Editing an antibody Fv against the sulfur reduction protein DsrE

Target, DsrE from Gammaproteobacteria: MTISNTKKDILVFAISDHAEAMRVAAGLTIFGHRVSCIFVDRHIEENAETIENAELLELCEIEPLSILDDANMQQIDQVQFRAELDKSNHILTI

Starting Fv: VH: EVQLQESGPSLVKPSQTLSLTCSVTGDSASNLKLSWIRKFPGNKLEYMGYISQYGSSRYHPSLKSRISITRDTSKNQHYLQLSSVTTEDTATYYCANLNKDYWGEGTLVTVSA VL: DIVLTQSPATLSVTPGDSVSLSCRASQSVDTKLHWYQQKSHESPRLLIKYASSLESGIPSRFSGSGSGTDFTLSINSVETEDFGMYFCQQSEPTLKTFGGGTKLEIK

Modelled complex:
Amino acid sequence: MTISNTKKDILVFAISDHAEAMRVAAGLTIFGHRVSCIFVDRHIEENAETIENAELLELCEIEPLSILDDANMQQIDQVQFRAELDKSNHILTI
Amino acid sequence: EVQLQESGPSLVKPSQTLSLTCSVTGDSASNLKLSWIRKFPGNKLEYMGYISQYGSSRYHPSLKSRISITRDTSKNQHYLQLSSVTTEDTATYYCANLNKDYWGEGTLVTVSA
Amino acid sequence: DIVLTQSPATLSVTPGDSVSLSCRASQSVDTKLHWYQQKSHESPRLLIKYASSLESGIPSRFSGSGSGTDFTLSINSVETEDFGMYFCQQSEPTLKTFGGGTKLEIK
Repeated sequence: MTISNTKKDILVFAISDHAEAMRVAAGLTIFGHRVSCIFVDRHIEENAETIENAELLELCEIEPLSILDDANMQQIDQVQFRAELDKSNHILTI
Repeated sequence: EVQLQESGPSLVKPSQTLSLTCSVTGDSASNLKLSWIRKFPGNKLEYMGYISQYGSSRYHPSLKSRISITRDTSKNQHYLQLSSVTTEDTATYYCANLNKDYWGEGTLVTVSA
Repeated sequence: DIVLTQSPATLSVTPGDSVSLSCRASQSVDTKLHWYQQKSHESPRLLIKYASSLESGIPSRFSGSGSGTDFTLSINSVETEDFGMYFCQQSEPTLKTFGGGTKLEIK
């Protein structure tokens, strides 16, 4: 398997497993990709694993994004949501 | 709806530690991500740092050796400490949640001998 | 650090004039550039997020444009309540930075 040197724009949709989505987003950033993480349909789960993985997001400078109105996530409107989709080379749903 | 209010001394002597409290009230005030911003004379804004909803803090590199941002979740209070102040630290200090555009009223702190 | 350079530093206008305020970033911030207004003795207030998205409750005479490194805030037909400071703010990294500000004042 050949590891690509090409930086990609990757969008991670956090849907069913927020802690895993966070871990994957951080891991892709460590491999040199530019990563956005959108929490799609609910507020961030509050458990020990998401707390630990939120530290990884902060280290990777990934701000949680959402269409939801949440003081702890950066709210994006439909225009910005579409912009994230359009610039992405790959979309992962987790 | 959330309200933010800064409090603390308005006058601090050079070399002392500036200590401010941000009191958070209103619906869903618990574990709020909170930033500290200051406005210098001359109308310049500086982002100082933040504490996340999970309690970890990040600081602007220029302040990292002198700043501490902490909280007490049982009181819904957040704290700013800035050590070894000089007259250049004279500013109006704000606490804010930038995601919702919630700002306190600001408190002027003067550093003077 | 991403440096935001605002120009002009001061803009003197008569109510009814239309104006444009500039913000230049030292490196690309894509569209993660936001505009704040601060009037005397008030806290900052968000006007525009993501370069061009007008915040709820902000008059439609305000608009924003740009991406990458060059951004503009436009005010069509300045009103007397519009005088004050205007700051751009970037959010590309989690530690934000503000521009140096533009003072909009009555001529």

The starting design covered a largely acidic surface of loops and helices. Its heavy chain (HC) met target E58, E63 and the loop from D69 to M73, while its light chain (LC) reached target R34, E61, E63, the stretch from Q74 to Q80, and K87. Residues are numbered sequentially along each chain, not by an antibody scheme. Nothing was measured: all structures and effects on binding are a model's predictions.

Step 1. HC N97I was predicted to be damaging relative to the starting design. In CDR-H3, the asparagine had rested against target A71 and hydrogen-bonded to its backbone. Isoleucine has no polar group for that bond and hardly reached A71, which suggests that the position needed a hydrogen-bonding side chain.

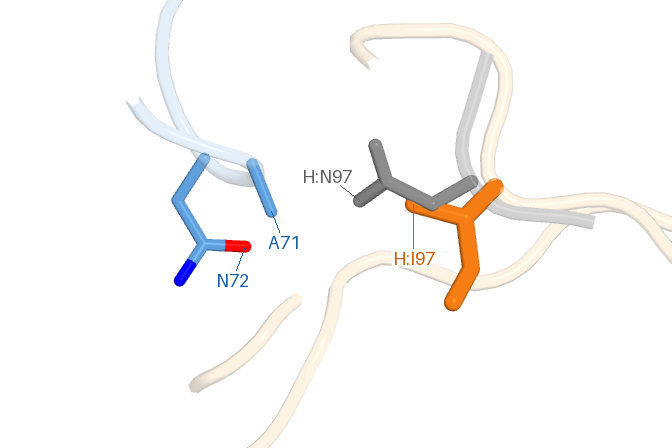
HC N97I beside target A71 and N72, with the old side chain in gray, the new one in orange and target residues in blue. Dashes in these pictures mark polar contacts in a single prediction; the text goes by what most predictions agree on, which may be fewer bonds.

Step 2. LC Y50N, in CDR-L2, was predicted to be tolerated, with no clear gain, so the tyrosine stayed. Its ring had lain against target Q74, I76 and Q80. Asparagine kept touching Q80 and made hydrogen bonds to it and to the target Q75 backbone, apparently a fair exchange for the lost packing.

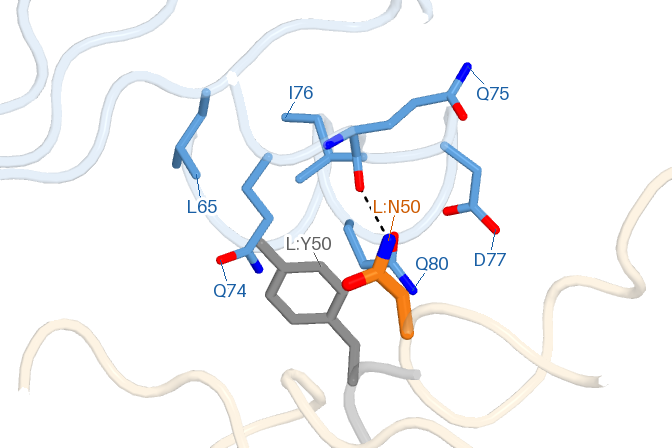
LC Y50N with target Q74, Q75, I76 and Q80.

Step 3. For HC N99T, the prediction was severely damaging. This CDR-H3 asparagine had bonded to the backbone of target A71 and nestled against A71 and M73. With threonine, the complex could not be modelled reliably, so there were no new contacts to inspect. A short, branched side chain may have suited this spot poorly.

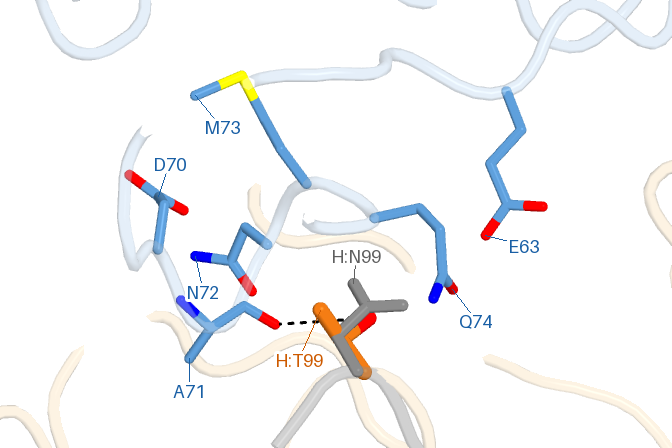
HC N99T near target A71, N72 and M73.

Step 4. HC R58Y was predicted to be tolerated but no better, and was not kept. The CDR-H2 arginine's hydrogen bond to the target E58 backbone gave way to ring packing against the same residue. Nearby, HC Y50 gained a bond to target E58 as HC S52 lost one, so the glutamate stayed engaged.

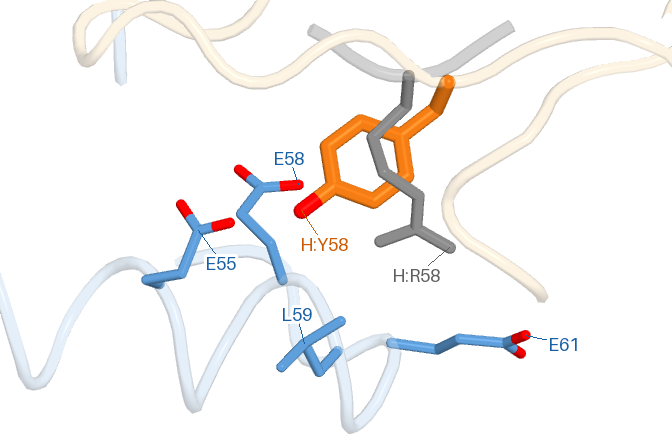
HC R58Y with target E55, E58, L59 and E61.

Step 5. HC Y50D, also in CDR-H2, was predicted to be damaging. Tyrosine had only grazed target E58, and aspartate made no lasting contact. HC R58 also lost its bond to the target E58 backbone, and LC K96 its salt bridge to target E63. Losing the ring probably unsettled these neighbors, and an added acid may have competed for them.

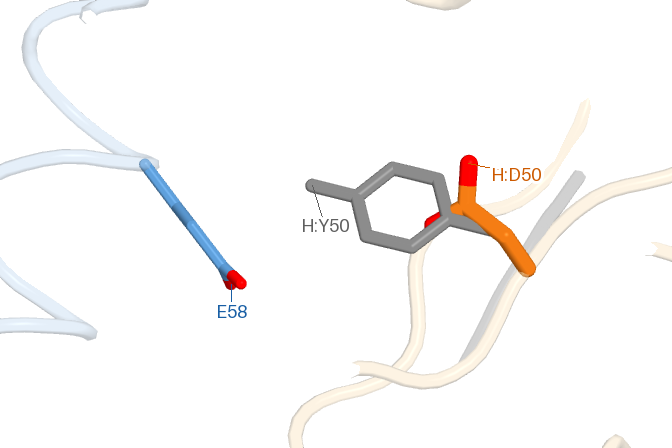
HC Y50D beside target E58.

Step 6. HC N99R was predicted to be severely damaging. As with threonine, no dependable binding arrangement emerged to replace the asparagine's contacts with target A71 and M73. A positive charge might seem a natural partner for nearby target E63, but overall charge was evidently a poor guide here.

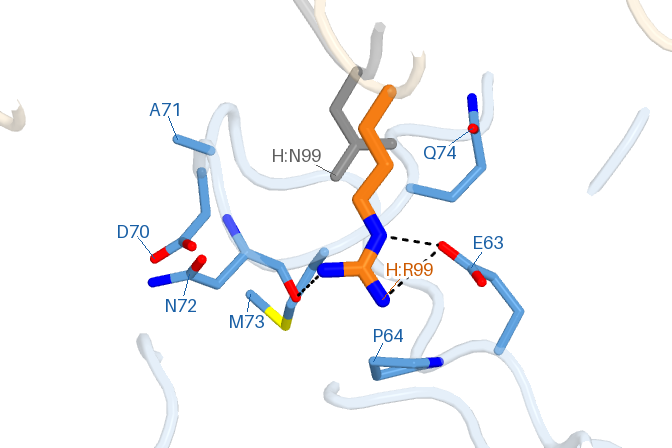
HC N99R with target E63, A71 and M73.

Step 7. The CDR-L1 edit LC D30H was predicted to be tolerated, with little change, and the aspartate was retained. Its salt bridges to target R34 and K87 disappeared, and histidine found no regular partner. Those bridges may have been worth little, as is common for exposed ion pairs, or extra packing by HC Y50 and S52 against target E58 may have compensated.

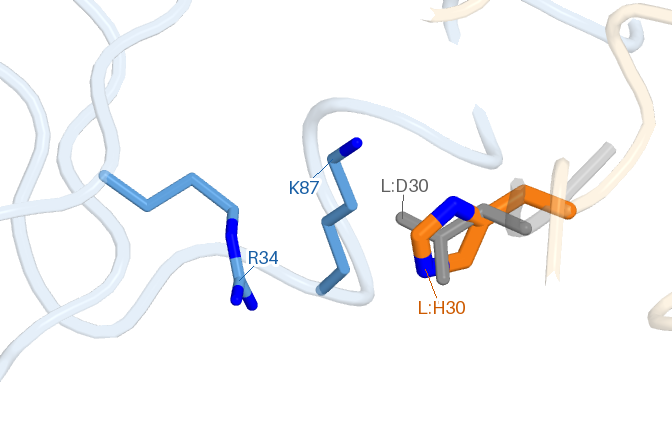
LC D30H with target R34 and K87.

Step 8. LC T94F, in CDR-L3, was predicted to be tolerated without improving the design, and was set aside. Threonine had touched target E61, whereas phenylalanine spread across E58, E61, I62 and E63. There was room for a ring, but covering mostly acidic residues with a nonpolar group seemingly brought no net benefit.

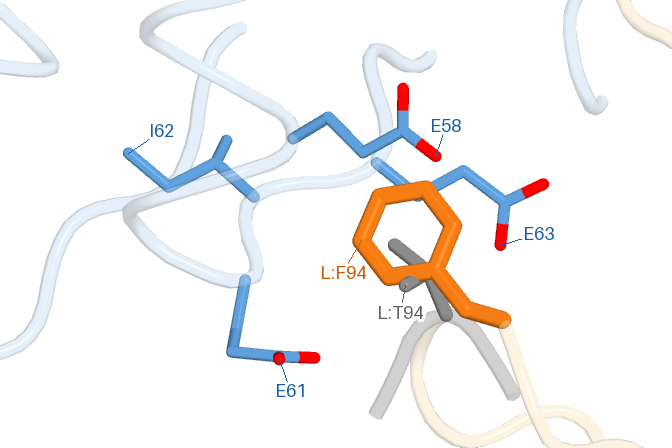
LC T94F against target E58, E61, I62 and E63.

Step 9. HC Y50T was predicted to be damaging. Threonine lost the tyrosine's light touch on target E58, and new packing between HC R58 and target E61 did not make up the difference. Since a neutral and an acidic replacement both fared worse, the likelier common cause was the loss of tyrosine's bulk and reach.

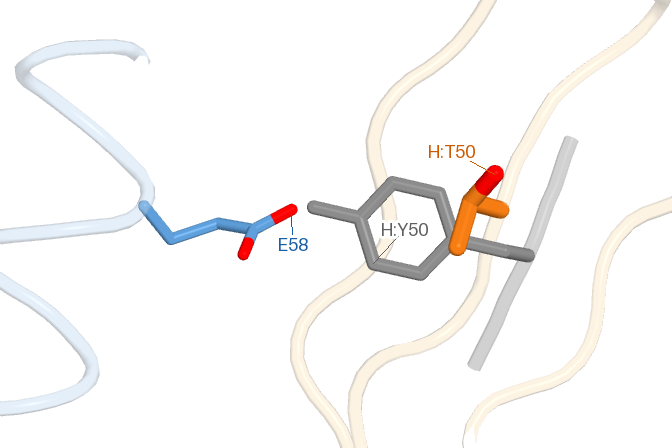
HC Y50T next to target E58.

Step 10. HC N99Y was predicted to be advantageous and became the best design so far. Tyrosine gave up the bond to the target A71 backbone but extended the packing from A71 and M73 to E63, N72 and Q74. The gain came even though HC K33 lost its salt bridge to target E63. A flat, neutral ring probably fitted this surface in a way that threonine and arginine could not.

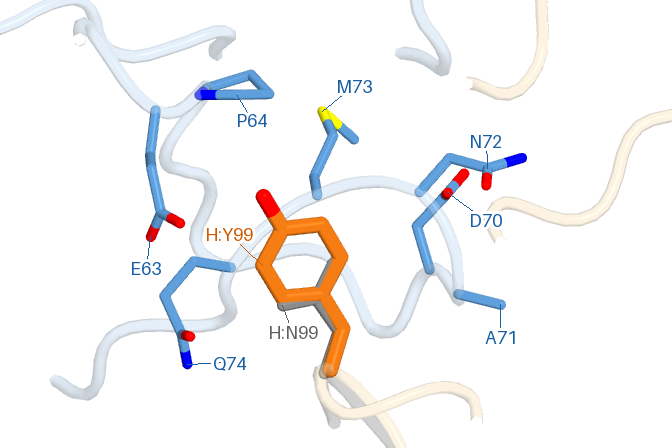
HC N99Y with target E63, A71, N72, M73 and Q74.

Step 11. Made on that new design, HC Y99P was predicted to be severely damaging. The ring that had covered target E63 and A71 through Q74 was gone, and no trustworthy complex was obtained. Proline has little reach and restricts the backbone, so it may also have distorted CDR-H3.

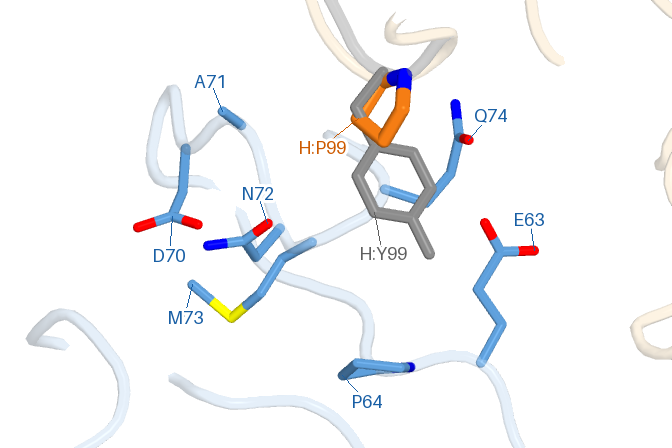
HC Y99P near target E63 and A71 through Q74.

Step 12. LC P93T was predicted to be advantageous, and joined HC N99Y in the best design so far. Both proline and threonine only brushed target E61. The gain appeared next door, where LC T94 now hydrogen-bonded to E61 through both backbone and side chain, although HC K100 lost packing against target D69 and D70. Removing proline plausibly let CDR-L3 settle into a better position.

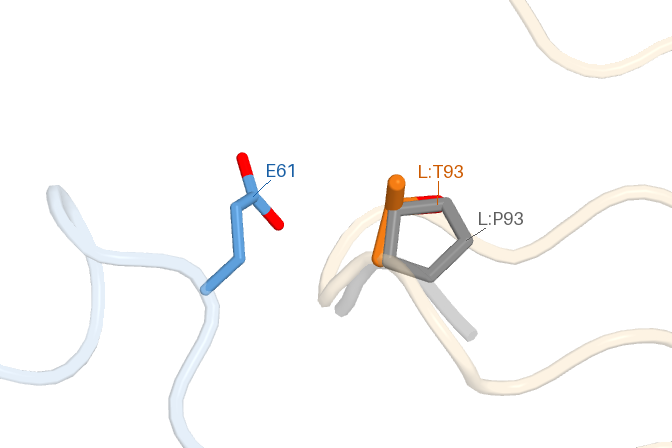
LC P93T beside target E61.

Step 13. LC K32R was predicted to be tolerated, about level with the best design so far, and was not carried forward. The CDR-L1 lysine had lacked a consistent target partner. Arginine formed a hydrogen bond to target S36 and a salt bridge to target E84, but also approached the positive target R34, while LC D30 came close to the negative E84. Attraction and repulsion may have cancelled.

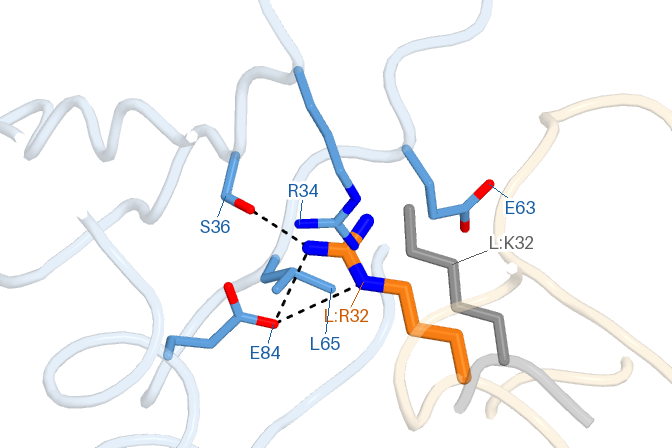
LC K32R with target R34, S36 and E84.

Step 14. HC Y99E was predicted to be damaging. In the best design so far, the tyrosine hydrogen-bonded to target E63 as well as packing broadly. Glutamate still touched target A71, M73 and Q74, but set a negative charge beside E63, and HC N31 lost its backbone bond to target N72. Repulsion and reduced packing likely outweighed new LC hydrogen bonds to target Q74 and D77.

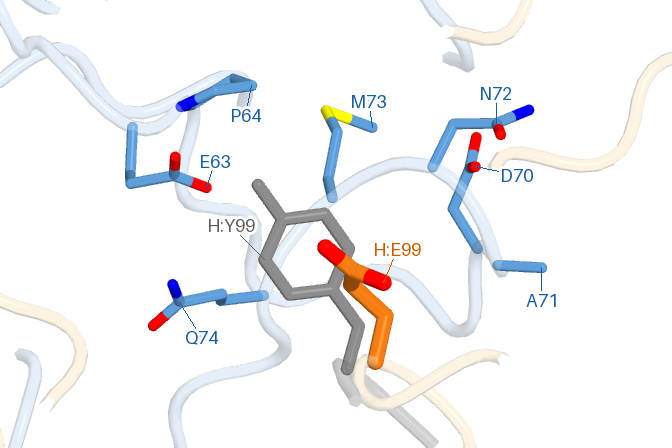
HC Y99E with target E63, A71, M73 and Q74.

Step 15. LC T93E was predicted to be tolerated, with no clear difference, so threonine remained. Glutamate, like threonine, made only glancing contact with target E61. That such different side chains fared alike supports the idea that the earlier gain came from removing proline.

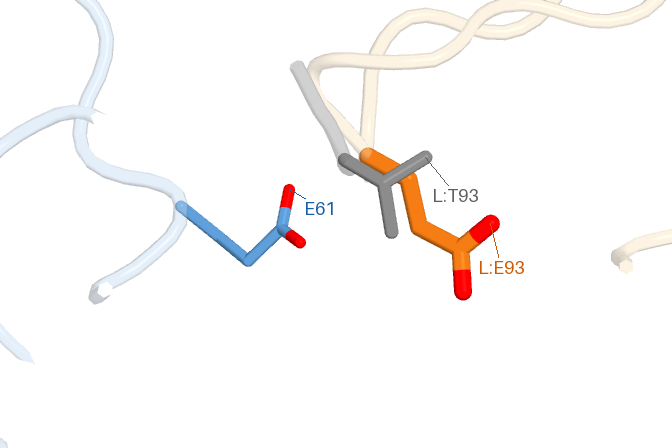
LC T93E near target E61.

The best design overall carried HC N99Y and LC P93T. It was predicted to be far better than the start, with moderate confidence in the modelled interface.

Final Fv: VH: EVQLQESGPSLVKPSQTLSLTCSVTGDSASNLKLSWIRKFPGNKLEYMGYISQYGSSRYHPSLKSRISITRDTSKNQHYLQLSSVTTEDTATYYCANLYKDYWGEGTLVTVSA VL: DIVLTQSPATLSVTPGDSVSLSCRASQSVDTKLHWYQQKSHESPRLLIKYASSLESGIPSRFSGSGSGTDFTLSINSVETEDFGMYFCQQSETTLKTFGGGTKLEIK

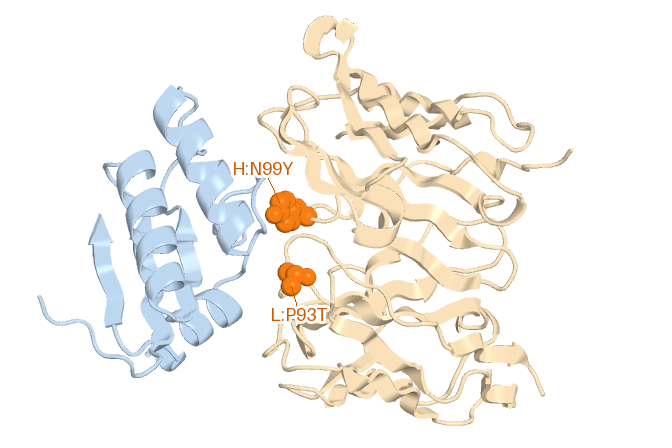
The whole final complex, with the target in pale blue, the binder in pale orange and the side chains changed by HC N99Y and LC P93T as orange spheres.

For this target, the predictions favor a binder anchored on E58, E61, E63 and the loop from A71 to Q74. They favor tyrosine at HC 99, lying along that loop and bonding to target E63, a hydrogen-bonding asparagine at HC 97 for the target A71 backbone, and tyrosine at HC 50 beside target E58. At LC 93 they favor threonine or glutamate over proline, apparently so that LC T94 can engage target E61. HC 58 and LC 30, 32, 50 and 94 each accepted the replacement tried, without benefit. The edits to avoid are threonine, arginine, proline or glutamate at HC 99, isoleucine at HC 97, and small side chains at HC 50.